Student: The target is an acylphosphatase from Nevskiaceae: MSKSYRFVVTGRVQGVFFRRATQQRALQAGLDGWVRNRTDGAVEGRVCAADAAALDAFRTWLLRGPDRAQVQALQWEDCEDHLEPGFEVRG

The starting binder is a nanobody: EVQLVESGGGLVQPGGSLRLSCAASGFTFSSNVMSWVRQAPGKGLEWVATILPDGSTTDYVDSVKGRFTISRDNAKKSLYLQMNSLRAEDTAVYYCAAFVESYVGGLIIKMYRGQGTLVTVSS

Here is the predicted structure of the unmutated complex.
């Protein structure tokens, strides 16, 4: 069965192409969800897949981010959200 | 509580090699993702390499692929970076980084880093 997670990434994570890089990684791994910038400077989103290894790899990638990012913390929590197919950048 | 102590930096000529070490304490070393990051003079931090807890997977920034090797010894709670074929652009302070799990209502993974060790590549 699919599992869904909500995530929040803090640090130098906006203005460094974080959202686009996240979308590209998620699509390559077949993950559904979304990512967006928050007004407090964080990046947040949701991710869902049936493949636990793919979700683990995505979480590990979020700790790195794109080359210009500087991740200081990651929050990663189970959630019950229903996610549409595909992975999008939201507003 | 979390302590990371880097060593092994120094002055080296282009084409030379150095091996950096990081001694870790205050957390369960074998359960955590570890990375090296660096900061060149006047620049921001740059991610260099990452290694998974069991050492099975490593990843590198393109500029160091084939020259640098990240490794870990979980029994010694130590992280290493073997740097070969060093170039002037590798000059930086190198930091050992640990992504440590903590639970405050849910899972939070926080990055801790040490004081760094200076690598200078100069002819």
């Amino acid at each position: 069965m699919s599992k869904s997670y909500r995530f929040v990434v803090t640090g130098r994570v906006q203005g460094v192409f974080f959202r686009r890089a996240t979308q590209q990684r998620a699509l390559q791994a077949g993950l559904d969800g979304w990512v967006r910038n928050r007004t407090d400077g964080a990046v947040e989103g949701r991710v869902c897949a049936a493949d636990a290894a793919a979700l683990d790899a995505f979480r590990t990638w979020l700790l790195r981010g794109p080359d210009r990012a500087q991740v200081q913390a990651l929050q990663w929590e189970d959630c019950e959200d229903h996610l549409e197919p595909g992975f999008e950048v939201r507003g | 509580e979390v302590q990371l102590v880097e060593s092994g930096g120094g002055l080296v000529q282009p084409g030379g090699s150095l091996r950096l070490s990081c001694a870790a304490s205050g957390f369960t070393f074998s359960s955590n993702v570890m990375s090296w990051v660096r900061q060149a003079p006047g620049k921001g931090l740059e991610w260099v390499a990452t290694i998974l807890p069991d050492g099975s997977t490593t990843d590198y920034v393109d500029s160091v692929k084939g020259r640098f090797t990240i490794s870990r010894d979980n029994a010694k709670k130590s992280l290493y970076l073997q740097m070969n074929s060093l170039r002037a652009e590798d000059t930086a302070v190198y930091y050992c980084a640990a992504f440590v799990e903590s639970y405050v209502g849910g899972l939070i993974i926080k990055m801790y880093r040490g004081q760094g060790t200076l690598v200078t590549v100069s002819s």

Where do they meet?

Tutor: The site spans a target helix carrying Leu63 and Arg64, a loop, and a strand from Val71 to Glu77. Every structure and binding outcome here is computed, not measured. Numbering is sequential along each chain, with no antibody scheme.

In the binder's CDR3 loop, Leu107, Ile109 and Met111 pair their backbones with target Trp76, Leu74 and Gln72, like neighbouring strands in a sheet. Binder Phe99 and Ile109 rest against target Leu63. Binder Asp59 forms a salt bridge with target Arg64, while framework residues Trp47 and Leu45 touch target Arg64 and Gln70 respectively. Each variant is compared with the best design so far, the reference.

Student: What does leucine in place of Ile109 do to the binder?

Tutor: Predicted binding is weaker, so the start remains the reference. Isoleucine nestles against target Leu63 and Leu74, but the variant cannot be placed reliably on the target. The two side chains are the same size, which suggests that their branching matters.

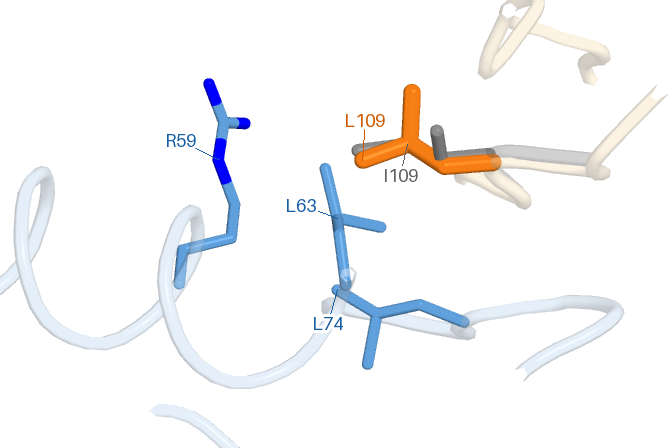
Leucine (orange) in place of binder Ile109 (gray), with target Arg59, Leu63 and Leu74 in blue. The close-ups each come from a single predicted structure, whose polar contacts are dashed; some don't hold up in repeat predictions, and the text doesn't count them.

Student: And isoleucine in place of Gly106?

Tutor: The modelled interface improves greatly, and this becomes the reference. Glycine has no consistent contact, whereas isoleucine lies against target Gln75 and Glu77. Both have nonpolar stems beneath their polar tips, and covering these probably extends the interface along the strand.

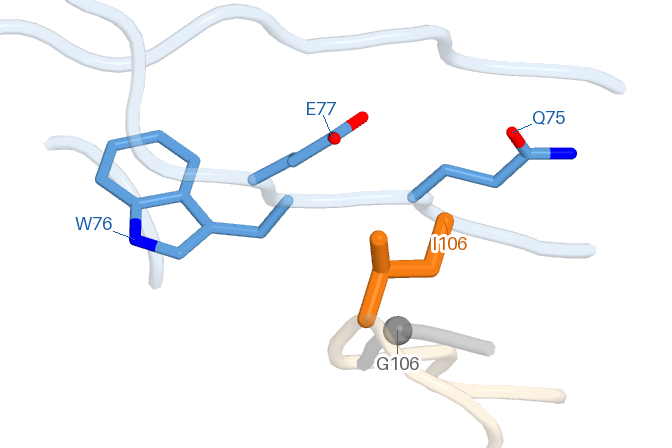
Isoleucine in place of binder Gly106, beside target Gln75, Trp76 and Glu77.

Student: How about tryptophan in place of Val33, in CDR1?

Tutor: It is predicted to diminish binding sharply, so valine stays. Valine touches target Leu63, and with tryptophan no dependable arrangement of the complex emerges. The double ring is probably too bulky for a spot already shared with binder Phe99 and Ile109.

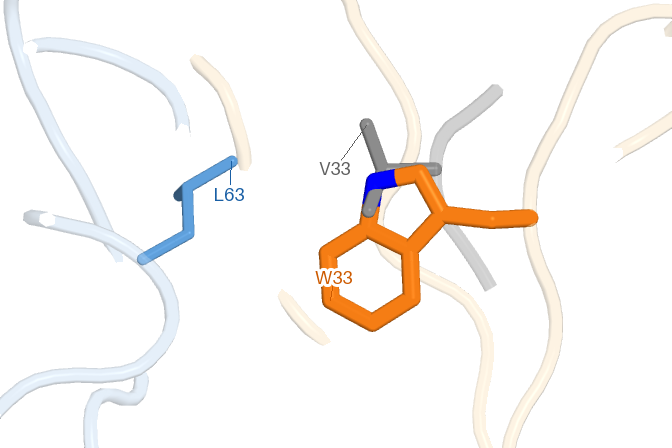
Tryptophan in place of binder Val33, with target Leu63.

Student: What about glutamate in place of Asp59, together with isoleucine in place of Phe99?

Tutor: The predicted effect is strongly negative, and neither is kept. In the reference, Asp59 pairs with target Arg64 and Phe99 meets target Leu63. The variant's placement is uncertain, and this pair alone cannot show which change is responsible.

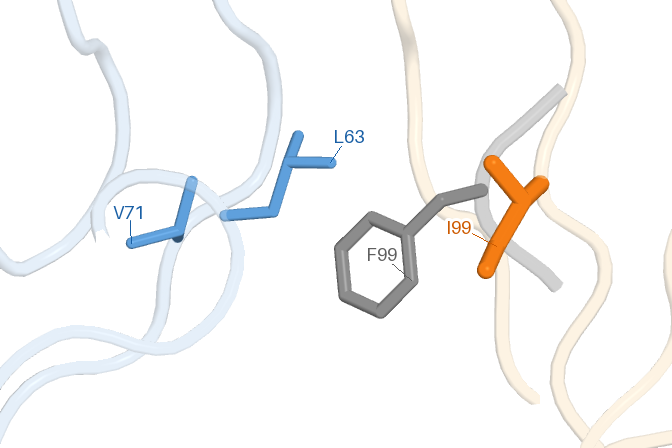
Isoleucine in place of binder Phe99, with target Leu63 and Val71.

Student: Suppose the change is tyrosine in place of Asp59.

Tutor: Predicted binding is about the same, and the reference keeps aspartate. The salt bridge to target Arg64 gives way to a glancing contact. That charge pair apparently contributes little overall, perhaps because water competes for both partners.

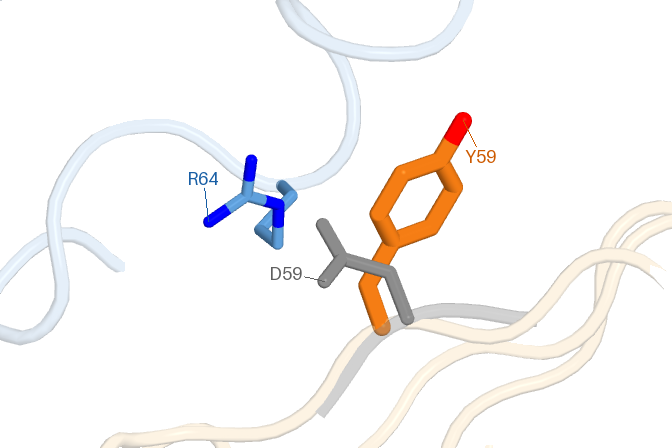
Tyrosine in place of binder Asp59, near target Arg64.

Student: And isoleucine in place of Phe99 by itself?

Tutor: The modelled interaction gets much weaker, so phenylalanine stays. Without the ring against target Leu63, the binder has no convincing position. Isoleucine is also hydrophobic, so the ring's reach or flat shape seems to matter. This change could suffice to explain the earlier loss alongside Glu59.

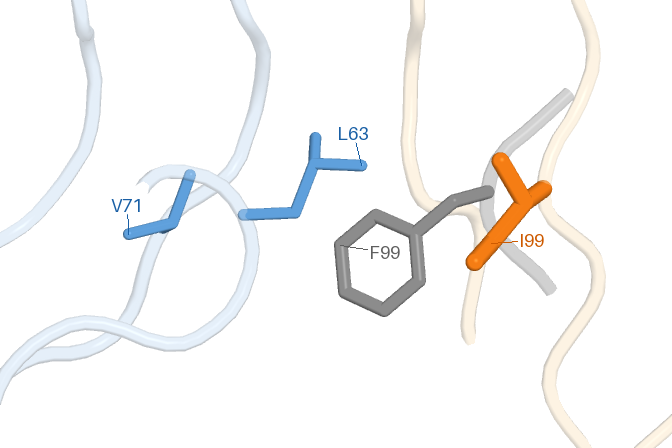
Isoleucine in place of binder Phe99, shown with target Leu63 and Val71.

Student: What happens with phenylalanine in place of Ile108 and tyrosine in place of Lys110?

Tutor: Predicted binding is stronger, and both enter the reference. Ile108 only grazes target Leu74 and Gln75, as Lys110 does target Gln72 and Ala73. Now Phe108 lies on target Ala73 and Gln75, while Tyr110 covers target Gln72 and Ala73 and hydrogen-bonds to that glutamine. Broad rings plausibly cover the strand better, though this variant doesn't separate their contributions.

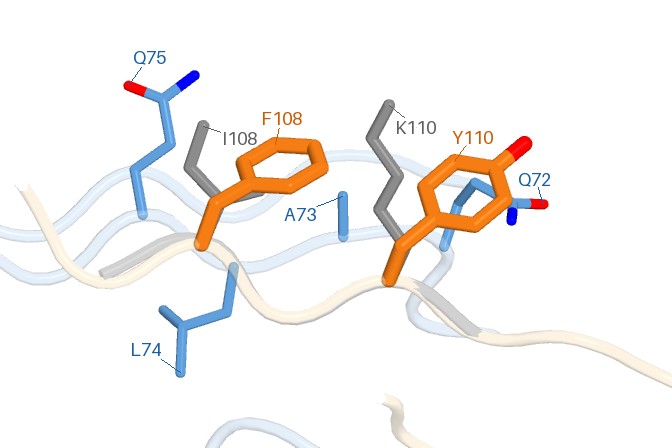
Phenylalanine in place of binder Ile108 and tyrosine in place of Lys110, along target Gln72 to Gln75.

Student: How does isoleucine in place of Phe99 fare with histidine in place of Met111?

Tutor: The modelled interface deteriorates badly, and both are dropped. In the reference, Phe99 contacts target Leu63, and Met111 lies along target Gln72 with backbone hydrogen bonds. The variant gives no trustworthy complex. Since Ile99 alone causes a large loss, histidine's effect remains unknown.

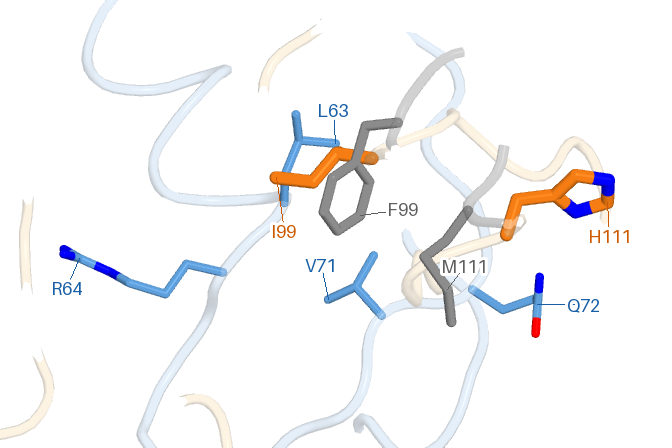
Histidine in place of binder Met111 and isoleucine in place of Phe99, laid onto the reference's pose, with target Leu63, Arg64, Val71 and Gln72.

Student: What of serine in place of Asn32, plus glutamate in place of Ile106?

Tutor: The pair is predicted to diminish binding, so the reference stands. Neither residue at binder position 32 makes a lasting contact. Glu106 hydrogen-bonds to target Gln75, but puts a negative charge beside target Glu77, where isoleucine offers neutral packing. Binder Phe108 also loses its contact with target Ala73. Repulsion is a likely cause, although the changes aren't tested separately.

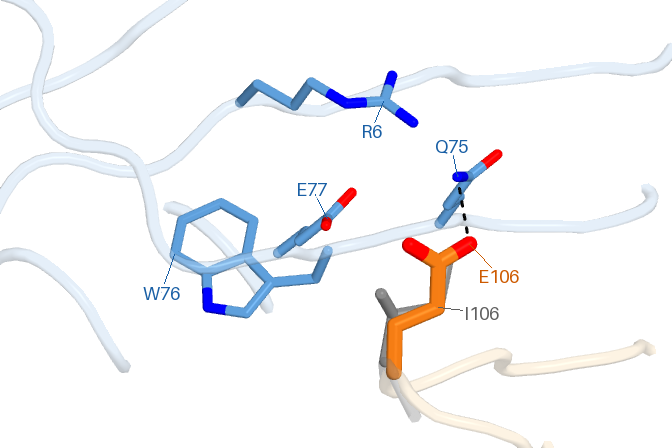
Glutamate in place of binder Ile106, with target Arg6, Gln75, Trp76 and Glu77.

Student: And isoleucine in place of Thr50, in CDR2?

Tutor: The predicted effect is positive, making this the reference. Threonine has no regular partner on the target, but isoleucine presses against target Arg64, whose long carbon stem can suit a hydrophobic neighbour. Binder Asp59 now packs against that arginine too, and binder Trp47 gains contact with target Asp67 and a backbone hydrogen bond to target Gln70. The whole patch seems to settle closer.

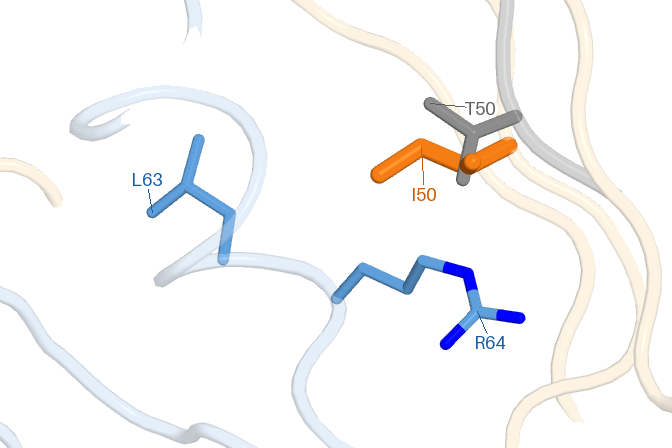
Isoleucine in place of binder Thr50, beside target Leu63 and Arg64.

Student: What does valine in place of Ile109 do?

Tutor: The predicted effect is neutral, and isoleucine stays. Valine preserves the packing with target Leu63 and Leu74 and the backbone pairing with the latter, while binder Trp47 adds a hydrogen bond to the backbone of target Arg64. Like isoleucine, valine branches next to the backbone, which suits strands and may explain the tolerance.

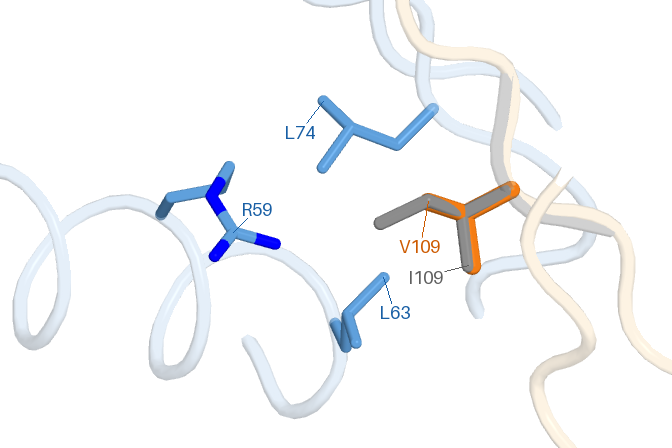
Valine in place of binder Ile109, with target Arg59, Leu63 and Leu74.

Student: How about glutamate in place of Leu52?

Tutor: The modelled interaction gets weaker, so leucine is retained. Both touch target Thr60, and glutamate adds a hydrogen bond to it, but binder Trp47 loses its backbone bond to target Gln70. The new bond may not repay the cost of drawing a charge partly out of water.

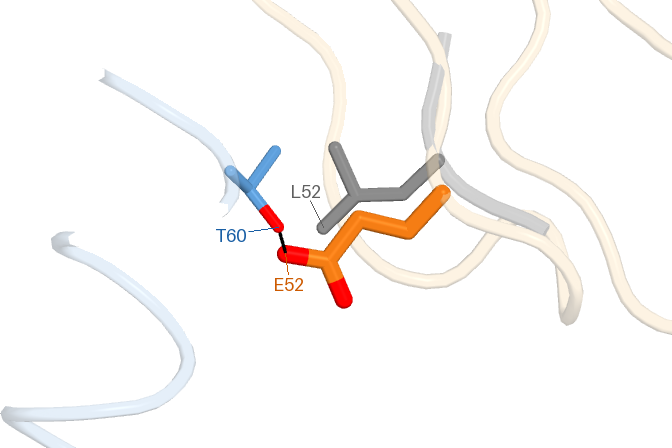
Glutamate in place of binder Leu52, next to target Thr60.

Student: And threonine in place of Tyr110?

Tutor: Predicted binding hardly moves, and the reference is unchanged. Tyrosine's hydrogen bond and packing with target Gln72 give way to light contact with target Gln72 and Ala73, and binder Phe108 slips off that alanine. These contacts appear dispensable.

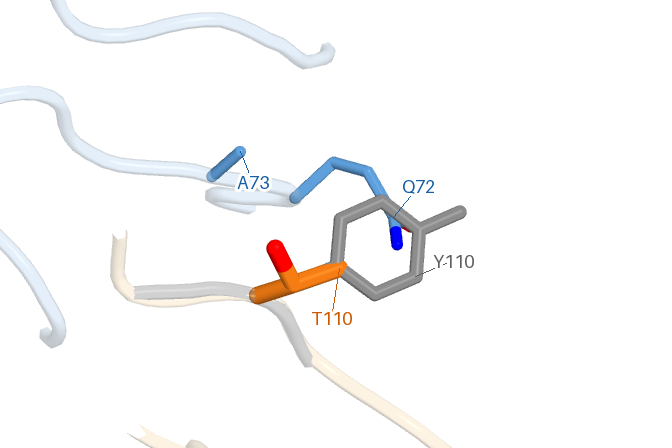
Threonine in place of binder Tyr110, with target Gln72 and Ala73.

Student: What does leucine in place of Ile109 do in the current reference?

Tutor: Predicted binding is again weaker, and isoleucine remains. Leucine keeps the contacts with target Leu63 and Leu74, including the backbone pairing, and binder Phe99 even gains contact with target Val71. The contacts don't explain the loss, though a preference for branching next to the backbone would fit both leucine variants and the valine one.

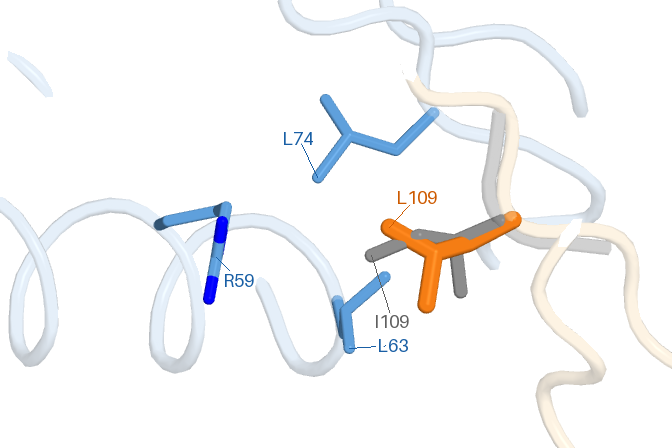
Leucine in place of binder Ile109, among target Arg59, Leu63 and Leu74.

Student: What about leucine in place of Met111?

Tutor: The modelled interface deteriorates, so methionine stays. Leucine retains the packing and backbone bonds with target Gln72, yet binder Trp47 and Asp62 lose their backbone hydrogen bonds to target Gln70 and Asp67 respectively. Flexible, unbranched methionine may let the framework sit better against the target loop.

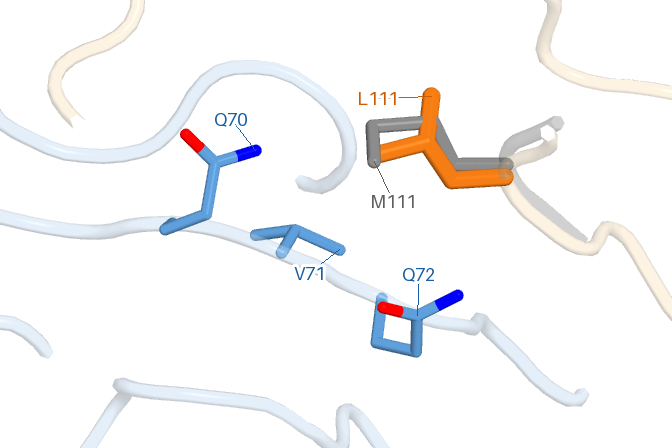
Leucine in place of binder Met111, beside target Gln70, Val71 and Gln72.

Student: Suppose isoleucine in place of Asp59 comes with phenylalanine in place of Ile109.

Tutor: Predicted binding is far weaker, and neither is adopted. Ile59 touches target Arg64 but cannot form the salt bridge. Phe109 keeps isoleucine's contacts and also reaches target Arg59, while binder Phe99 gains target Val71. However, binder Leu52 leaves target Thr60, and binder Trp47 and Asp62 lose their backbone bonds to the target loop. The larger ring may shift the binder, since tyrosine at position 59 is tolerated without the salt bridge, but neither change is isolated.

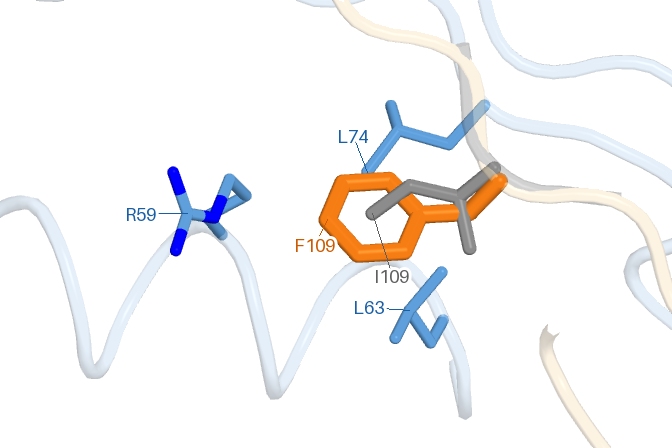
Phenylalanine in place of binder Ile109, with target Arg59, Leu63 and Leu74.

Student: And lysine in place of Tyr110?

Tutor: The modelled interaction holds about level, so tyrosine is kept. Lysine merely brushes target Gln72 and Ala73, without tyrosine's hydrogen bond. Binder Met111 loses a backbone bond to target Gln72, while binder Trp47 gains a bond to the backbone of target Arg64. Because this restores the starting residue at little cost, Phe108 probably supplies most of the earlier joint gain.

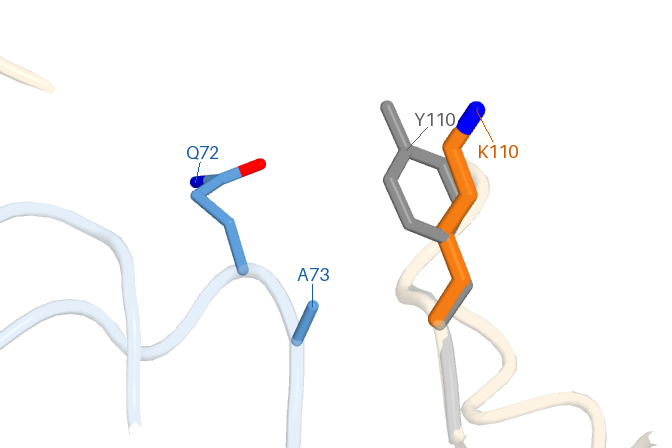
Lysine in place of binder Tyr110, near target Gln72 and Ala73.

Student: Which design is best overall?

Tutor: The one with isoleucine in place of both Thr50 and Gly106, phenylalanine in place of Ile108 and tyrosine in place of Lys110. Its predicted binding is far stronger than the start's, and its interface is modelled with confidence.

Its sequence is: EVQLVESGGGLVQPGGSLRLSCAASGFTFSSNVMSWVRQAPGKGLEWVAIILPDGSTTDYVDSVKGRFTISRDNAKKSLYLQMNSLRAEDTAVYYCAAFVESYVGILFIYMYRGQGTLVTVSS

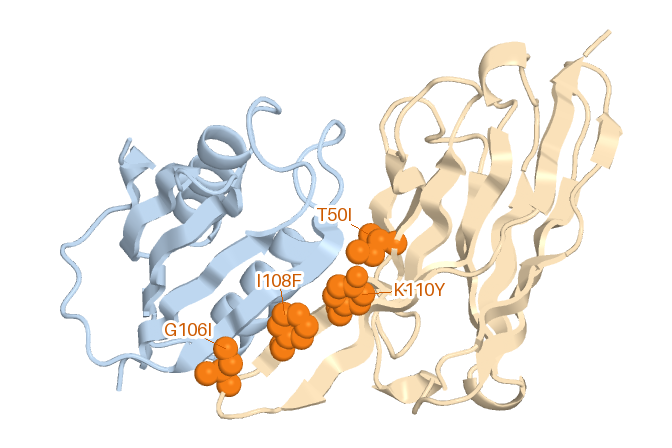
The whole final complex, with the target pale blue, the binder pale orange and the side chains that differ from the start as orange spheres.

Student: So what does this target want from a binder?

Tutor: The predictions favor a CDR3 whose backbone pairs with the target strand through binder positions 107, 109 and 111, with hydrophobic cover from Ile106 and probably Phe108. Around target Leu63, they favor particular shapes on the binder: a compact valine at 33, an aromatic ring at 99, and isoleucine or valine at 109. They also prefer flexible methionine at binder 111, and nonpolar Ile50 and Leu52 against target Arg64 and Thr60. Binder position 110 is permissive, and the salt bridge from binder Asp59 appears optional.

The predictions argue against great bulk at binder position 33, isoleucine at 99, leucine at 109 or 111, and glutamate at 52. They cast doubt on phenylalanine at 109 and on a negative charge beside target Glu77. At this site, they reward well-fitted nonpolar packing more consistently than an added hydrogen bond.